Mutations in a minibinder against a Staphylothermus GIY-YIG nuclease family protein

The target is a GIY-YIG nuclease family protein from Staphylothermus, possibly a single domain of it.

Target sequence: MSKYDIPKSKGYYVLFINVGKACRITTRSGKKFNIKPGIYVYLGSAFGRGGLYSRIMRHLRKRKKLFWHIDYLLTCKQVEIIEYLTIECSKNKCIDYESFISRTLTNMFEPIKGFGCSDKPKDTSHLFYCGRSMHRCKSLIEKILANTNSKL

Starting binder sequence: MVEVEVKDGKLILIIKDKDEQELKITLFTSGGLEDIKNMLNAFLDQLRKDGKEDLAKELEEKISAL

The two are predicted to dock like this:
């Protein structure tokens, strides 16, 4: 998988994460998350400097300063990003895929409540446990993305 | 307008309906052509449900060429 082909533009992204071993997270603010083994979906946005390329490259690096909740998860033992996708758009010209997908997944998958969504208090979570099947998890995300161009 | 490009485990999908925003998605997958076709078929099914037959026919032709 060539990480150098990641778009340099701004937009939203989805990470598919394998957790091979249970991980307990305590963030700097004192929030606690218990992460069981399985496949997870993480929703993010990259509208700052460097866009999608900079953000996803940071997530792929093993050594980094812990800042976001996702940083704590990605530095756990036996946690790796399996696949990812990007949705290129400007914030003013497309829907908020981060919140849209989050609301949809809350009805379908087990949310890790409060994970990665402090700046969006109406979102239940940006990290979801979707089971043990990568194929099934990908299929559901693909269907959600296909539905974003129609009214739900 | 539908554009599909497949290269080295990467899918670029662009869908532009005349009155809607352009959707540009890039999927980076190790699952190969089967994963790519699954995503494209999900979009095809949705275009047909929405009655967007011109876009659906265009996408179907691109899928057939893979």
């Amino acid at each position: 998988m060539s990480k150098y082909d990641i778009p340099k533009s701004k937009g939203y992204y989805v990470l598919f994460i394998n957790v091979g071993k249970a991980c307990r997270i305590t963030t700097r603010s004192g929030k606690k998350f218990n992460i069981k083994p399985g496949i997870y979906v993480y929703l993010g946005s990259a509208f700052g400097r460097g866009g999608l390329y900079s953000r996803i490259m940071r997530h792929l690096r093993k050594r980094k300063k812990l800042f976001w909740h996702i940083d704590y998860l990605l530095t756990c033992k036996q946690v790796e990003i399996i696949e990812y996708l990007t949705i290129e758009c400007s914030k003013n010209k497309c829907i908020d895929y981060e919140s849209f997908i989050s609301r949809t997944l809350t009805n379908m998958f087990e949310p890790i409540k409060g994970f990665g969504c402090s700046d969006k208090p109406k979102d239940t979570s940006h990290l979801f446990y979707c089971g043990r099947s990568m194929h099934r998890c990908k299929s559901l995300i693909e269907k959600i993305l296909a539905n974003t161009n129609s009214k739900l | 307008m539908v554009e599909v490009e497949v290269k080295d485990g990467k899918l670029i999908l662009i869908i532009k309906d005349k009155d809607e925003q352009e959707l540009k998605i890039t999927l980076f997958t190790s699952g190969g052509l089967e994963d790519i076709k699954n995503m494209l078929n999900a979009f095809l099914d949705q275009l047909r449900k929405d009655g967007k037959e011109d876009l659906a026919k265009e996408l179907e032709e691109k899928i057939s060429a893979l």

All structures and binding effects described here are computed predictions, not measurements.

The first mutant changes binder Lys10 to Arg and Leu27 to Val, and is expected to hurt binding. In the starting design, Lys10 on the second strand rests against target Asp5, and Leu27 on the third against target Leu85. Valine may be too short to keep the latter contact, but the mutant cannot be placed reliably on the target, so its contacts are unknown.

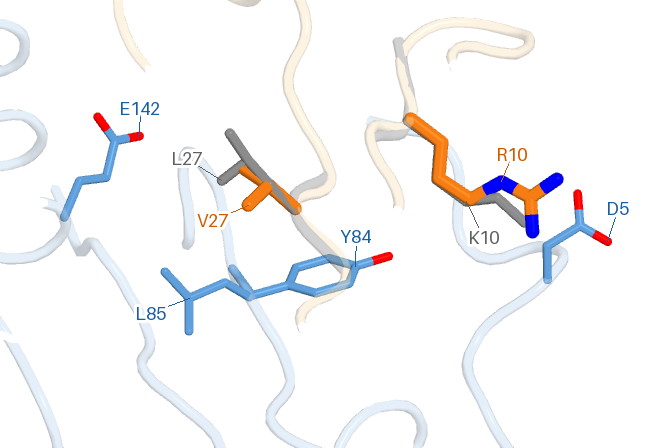
Leu27 to Val and Lys10 to Arg near target Asp5, Tyr84, Leu85 and Glu142, with old side chains in gray, new ones in orange and target residues in blue. Each close-up shows one of several predicted models, with close polar atoms joined by dashes; the description keeps to bonds found in a majority of the models.

Combining Lys10 to Arg with Thr29 to Arg and Asn38 to Gln is predicted to hurt. Binder Thr29, in a loop, hydrogen-bonds to target Glu83 and Lys138, while Asn38 in the first helix only grazes the target. No dependable complex emerges, perhaps because a long, positive arginine cannot replace a small hydroxyl beside that lysine.

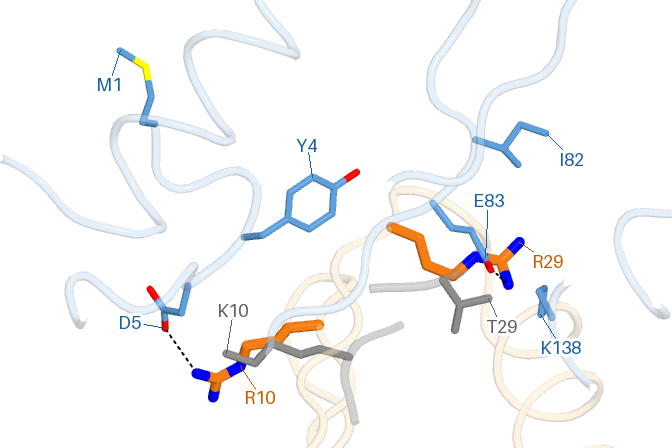
Thr29 to Arg and Lys10 to Arg, with target Asp5, Glu83 and Lys138.

Asp35 to Lys, Ala42 to Trp and Phe43 to Ile, all in the first helix, are together expected to hurt. Binder Asp35 forms a salt bridge with target Lys138, Ala42 lies at the edge of contact, and Phe43 covers target Leu145 and Ala146. The new binding mode is uncertain, and charge reversal, crowding or lost hydrophobic packing could each contribute.

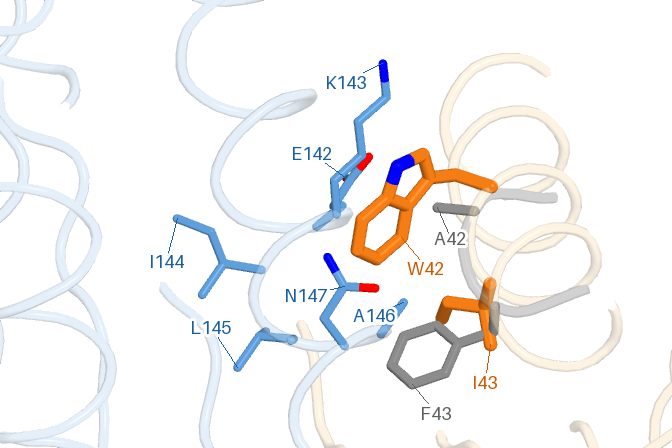
Ala42 to Trp and Phe43 to Ile, laid onto the earlier pose beside target Glu142, Leu145 and Ala146.

With Asn38 to Thr and Gln46 to Val, predicted binding suffers. Both put a β-branched residue, generally unfavorable for helices, into the first helix. Valine also lacks the reach with which Gln46 meets target Ala146 and Asn147, though no reliable model confirms either explanation.

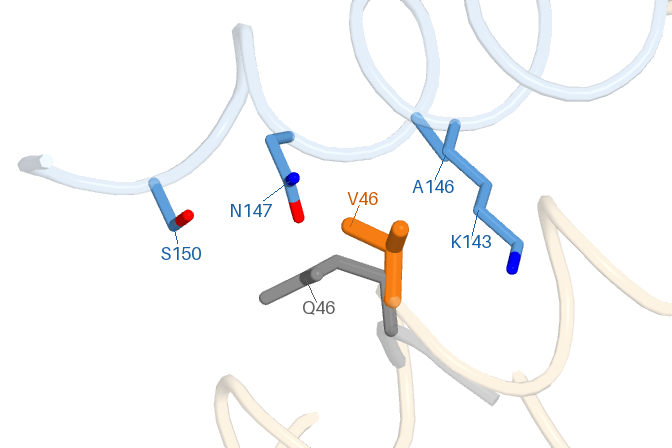
Gln46 to Val, laid onto the earlier pose beside target Ala146, Asn147 and Ser150.

Pairing Gln21 to Thr with Gln46 to Val is expected to hurt, and the binder's position is again unresolved. Gln21 on the third strand originally touches target Cys94. Two setbacks now share Val46, which casts suspicion on it without isolating its effect.

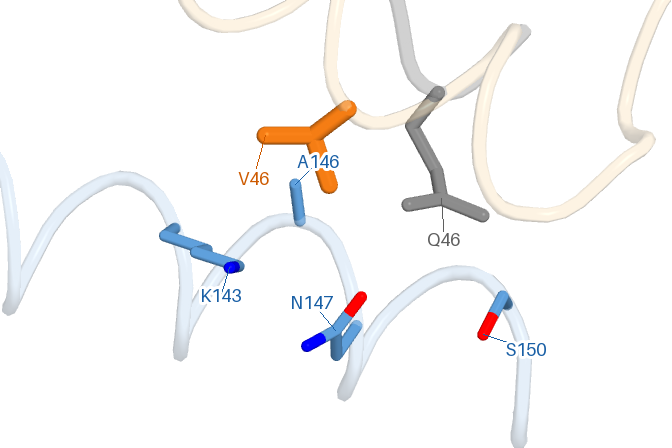
Gln46 to Val, with target Lys143, Ala146, Asn147 and Ser150.

The mutant carrying Leu23 to Phe and Asp35 to Met should hurt binding, according to the prediction. Binder Leu23, on the third strand, lies against target Asn149, where a ring may fit poorly. Methionine cannot keep the salt bridge to target Lys138, and the mutant yields no convincing complex.

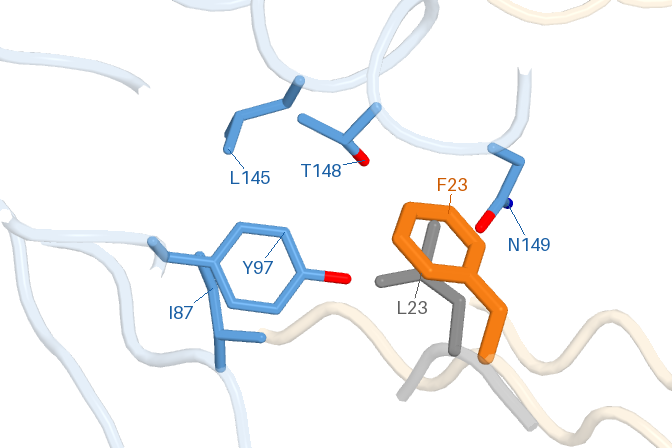
Leu23 to Phe, laid onto the earlier pose among target Ile87, Tyr97, Leu145 and Asn149.

Three mutations on the third strand, Glu20 to Phe, Gln21 to Glu and Phe28 to Tyr, are jointly expected to hurt. Binder Glu20 is peripheral, but Phe28 nestles among target Asp5, Ile6, Pro7 and Tyr84. An added hydroxyl may be hard to accommodate there, although the new arrangement is too uncertain to tell.

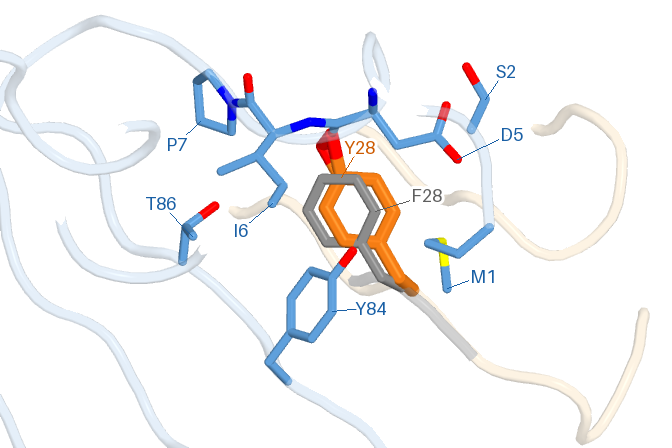
Phe28 to Tyr, with target Asp5, Ile6, Pro7 and Tyr84.

For Phe28 to Tyr with Phe43 to Trp, the prediction is that binding is hurt. Both enlarge a ring that already lies against the target and add a polar group to it. No trustworthy complex results, which suggests that at least one site prefers plain phenylalanine.

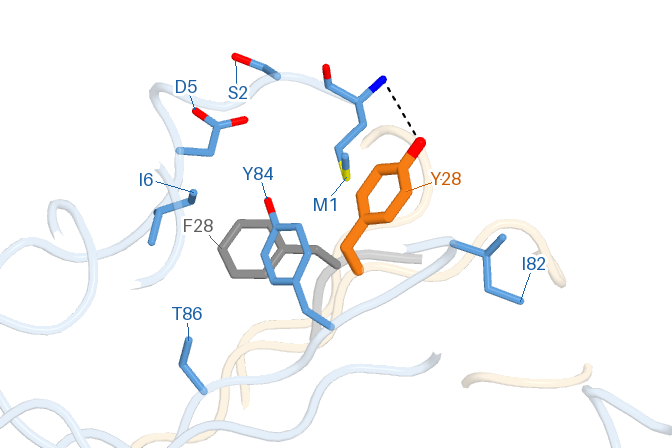
Phe28 to Tyr, with target Met1, Asp5, Ile6 and Tyr84.

Lys7 to Glu, Lys10 to Arg and Leu47 to Phe are together expected to help greatly. Arg10 forms a salt bridge with target Asp5, which Lys10 only rested against. Binder Glu22 gains backbone hydrogen bonds with target Ser90, and Gln21 meets target Lys93, while Lys24 loses its salt bridge to target Glu88 and Ile25 its contact with target Leu145. Positions 7, on the first strand, and 47, in the first helix, make no consistent contact before or after, so any contribution from them may be indirect. Arg10 also appears in two unfavorable mutants and cannot be credited alone. All three mutations are carried forward in the best design so far.

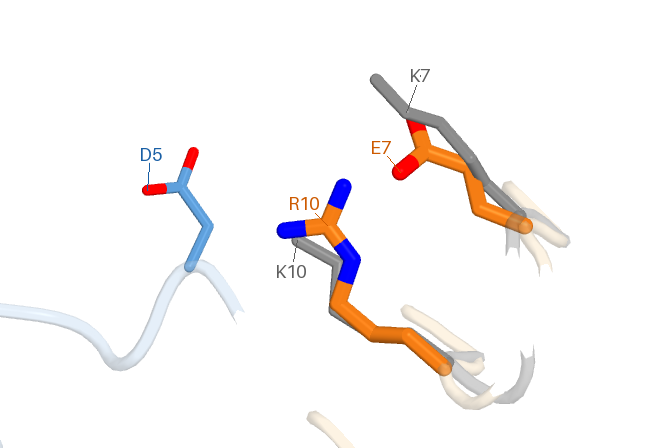
Lys10 to Arg and Lys7 to Glu, with target Asp5.

Adding Leu27 to Gln and Ser30 to Thr is expected to help. In the loop, Thr30 hydrogen-bonds to target Glu83 through both backbone and side chain, restoring bonds that Ser30 makes at the start but not in the preceding design. Gln27 gives up leucine's packing on target Glu83 and Leu85 and only brushes the surface, though its amide may suit the nearby target Lys138 and Glu142. Binder Thr29 regains its bond to target Lys138, Lys24 recovers its salt bridge and Thr26 meets target Pro7, while Glu22 loses one bond to target Ser90. Both mutations join the best design so far.

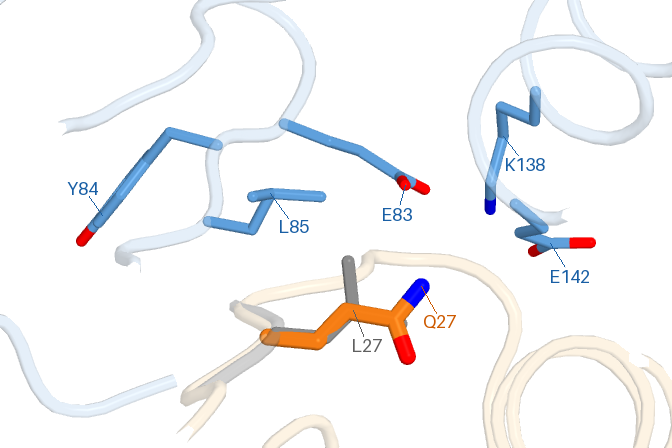
Leu27 to Gln, with target Glu83, Leu85, Lys138 and Glu142.

Ile25 to Glu, Asp35 to Asn and Asp50 to Gly are predicted to hurt severely. Glu25 puts a charge on the third strand where isoleucine meets hydrophobic target Leu145. Asn35 removes the charge paired with target Lys138, and Gly50 may loosen the first helix where aspartate skims target Ser150. Without a credible complex, these causes cannot be separated.

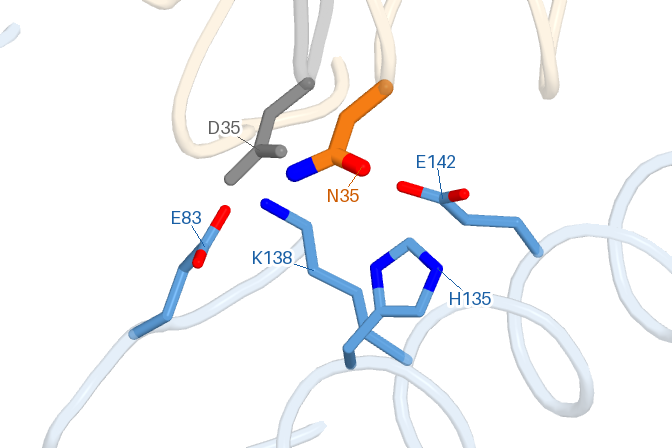
Asp35 to Asn, with target Glu83, His135, Lys138 and Glu142.

Glu3 to Lys, Ile12 to Thr and Glu20 to Lys are expected to make little difference. Binder positions 3 and 12, on the first two strands, have no lasting target contact. Glu20 only grazes target Lys91, whereas Lys20 hydrogen-bonds to the backbone of target Ser150 and lies against target Leu152. Losing the Glu22 backbone pairing and the Thr26 contact with target Pro7 may offset this. The mutations are not kept.

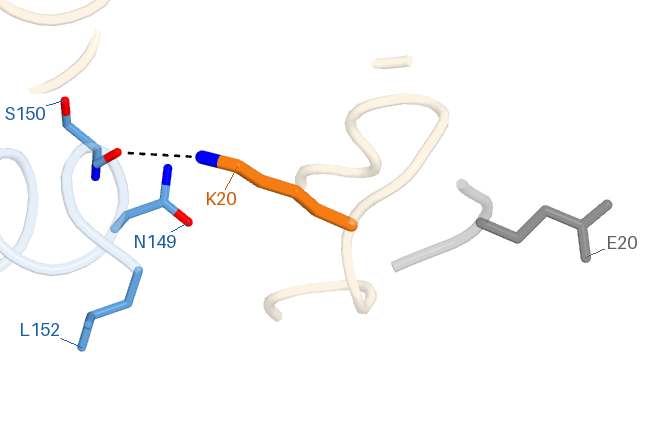
Glu20 to Lys near target Asn149, Ser150 and Leu152, with the old binder laid onto the new pose.

Gly9 to Asn with Glu20 to Lys leaves predicted binding about the same, and is not adopted. The binder loop loses a faint contact with target Met1, and Glu7 no longer sits close to the like-charged target Asp5. Lys20 makes the same new contacts, here without loss of the Glu22 pairing, yet no benefit follows.

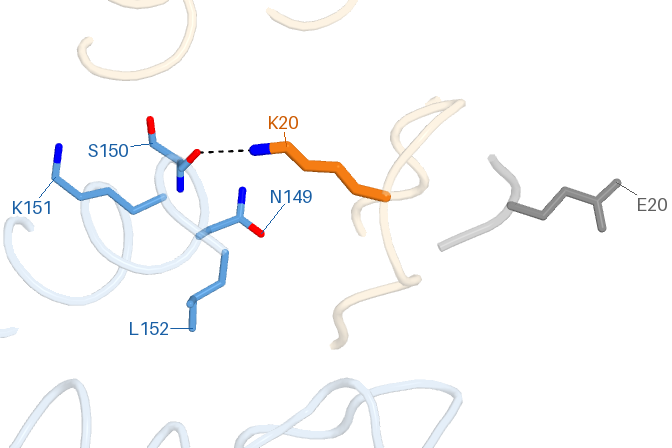
Glu20 to Lys near target Ser150, Lys151 and Leu152, with the old binder laid onto the new pose.

No real change is expected from Glu3 to Lys with Glu20 to Lys, and the best design so far stands. Lys20 reaches the backbone of target Asn149 as well as Ser150, while the Glu22 pairing is lost. Contacts with this end of the target chain appear to add little.

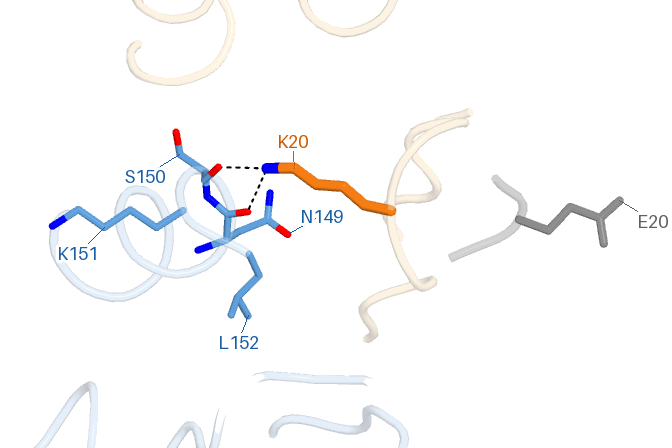
Glu20 to Lys beside target Asn149, Ser150 and Leu152, with the old binder laid onto the new pose.

The combination of Asp17 to Thr, Glu20 to Gln and Met39 to His is expected to hurt considerably. Thr17, on the second strand, settles against target Leu152, and Gln20 makes no regular contact. In the first helix, Met39 packs against target Glu142 and Leu145, but His39 meets target Lys138 and Glu142 instead. Lost hydrophobic contact with Leu145 is a plausible cause, although binder Arg10 and Thr26 also lose packing, and Gln27 and Phe28 gain some.

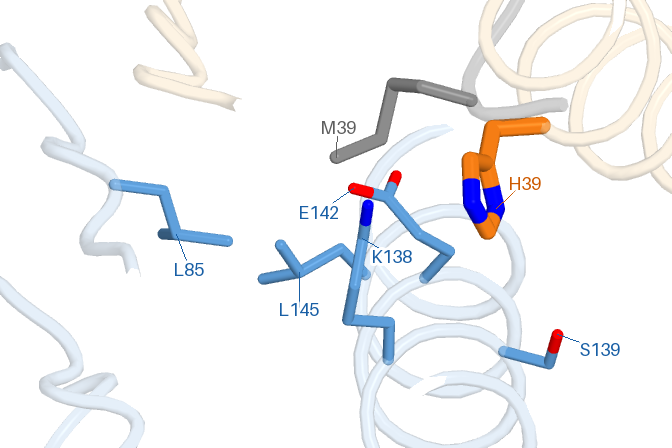
Met39 to His, with target Lys138, Glu142 and Leu145.

A large loss in binding is predicted for Asn38 to Asp, Met39 to Phe and Phe47 to His. The contacts do not readily explain it: Phe39 keeps both of methionine's partners, His47 gains a hydrogen bond to target Asn149, and binder Lys52 bonds to target Ser150, while Thr26 leaves target Pro7. Since Phe39 still reaches target Leu145, that contact is not enough, and methionine's flexibility may matter. Asp38 also brings negative charge near target Glu142, and His47 replaces a hydrophobic ring.

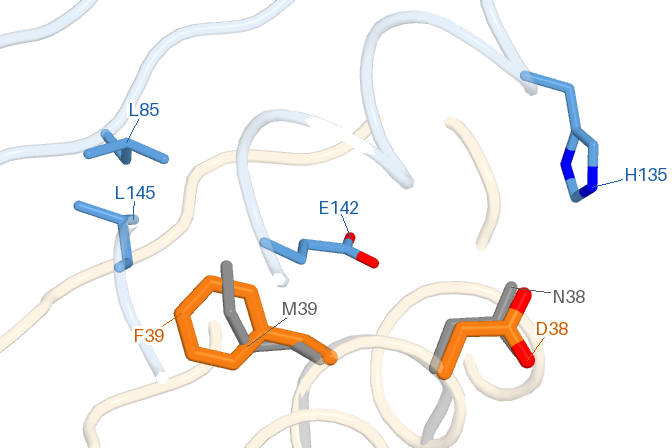
Met39 to Phe and Asn38 to Asp, with target Leu85, His135, Glu142 and Leu145.

Arg10 to Lys, Glu20 to Leu and Leu23 to Ile are expected to be roughly neutral, and are not kept. Lys10 retains the salt bridge to target Asp5, so arginine is not essential for it. Ile23 lies against target Tyr97 and Asn149 just as leucine does. Leu20 gains contact with target Asn149 and Ser150, while Thr26 loses target Pro7.

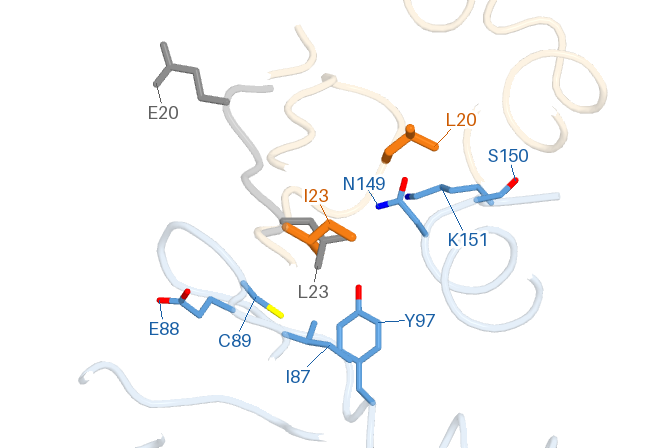
Leu23 to Ile and Glu20 to Leu, with target Ile87, Tyr97, Asn149 and Ser150.

The best design overall carries Lys7 to Glu, Lys10 to Arg, Leu27 to Gln, Ser30 to Thr and Leu47 to Phe. It is predicted to bind far better than the starting design, and its interface is modelled with confidence.

Final binder sequence: MVEVEVEDGRLILIIKDKDEQELKITQFTTGGLEDIKNMLNAFLDQFRKDGKEDLAKELEEKISAL

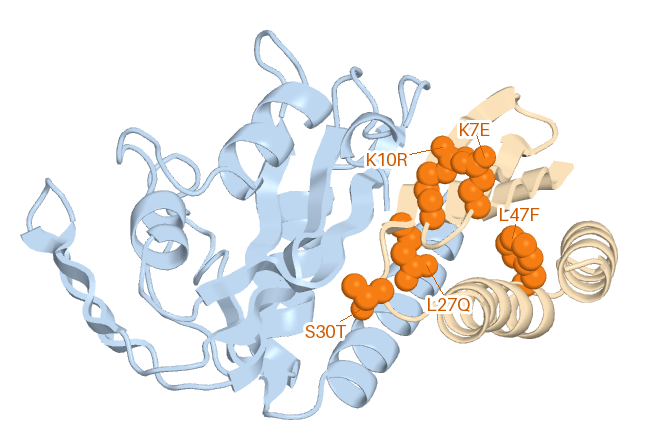
The whole final complex, with the target in pale blue, the binder in pale orange and side chains that differ from the start as orange spheres.

The predictions favor a binder whose third strand pairs with the target backbone, with binder residues 22, 24, 26 and 28 facing target Ser90, Glu88, Thr86 and Tyr84. Hydrophobic support comes from binder Phe28 near the target's N-terminus, leucine or isoleucine at 23 beside target Tyr97, and Ile25, Met39 and Phe43 around target Leu145. The favored polar contacts are arginine or lysine at 10 for target Asp5, Lys24 for target Glu88, Asp35 for target Lys138, Gln46 for target Asn147, and threonines at 29 and 30 for target Glu83. Glu7, Gln27 and Phe47 belong to helpful combinations despite little direct packing, while position 20 accepts glutamate, lysine or leucine.

The predictions argue against a charge at binder position 25, arginine at 29, tyrosine at 28, rings at 23 or 39, valine at 46, and replacement of Asp35 or Phe43. Each of these is seen only alongside other mutations, so these cautions are inferences from combinations.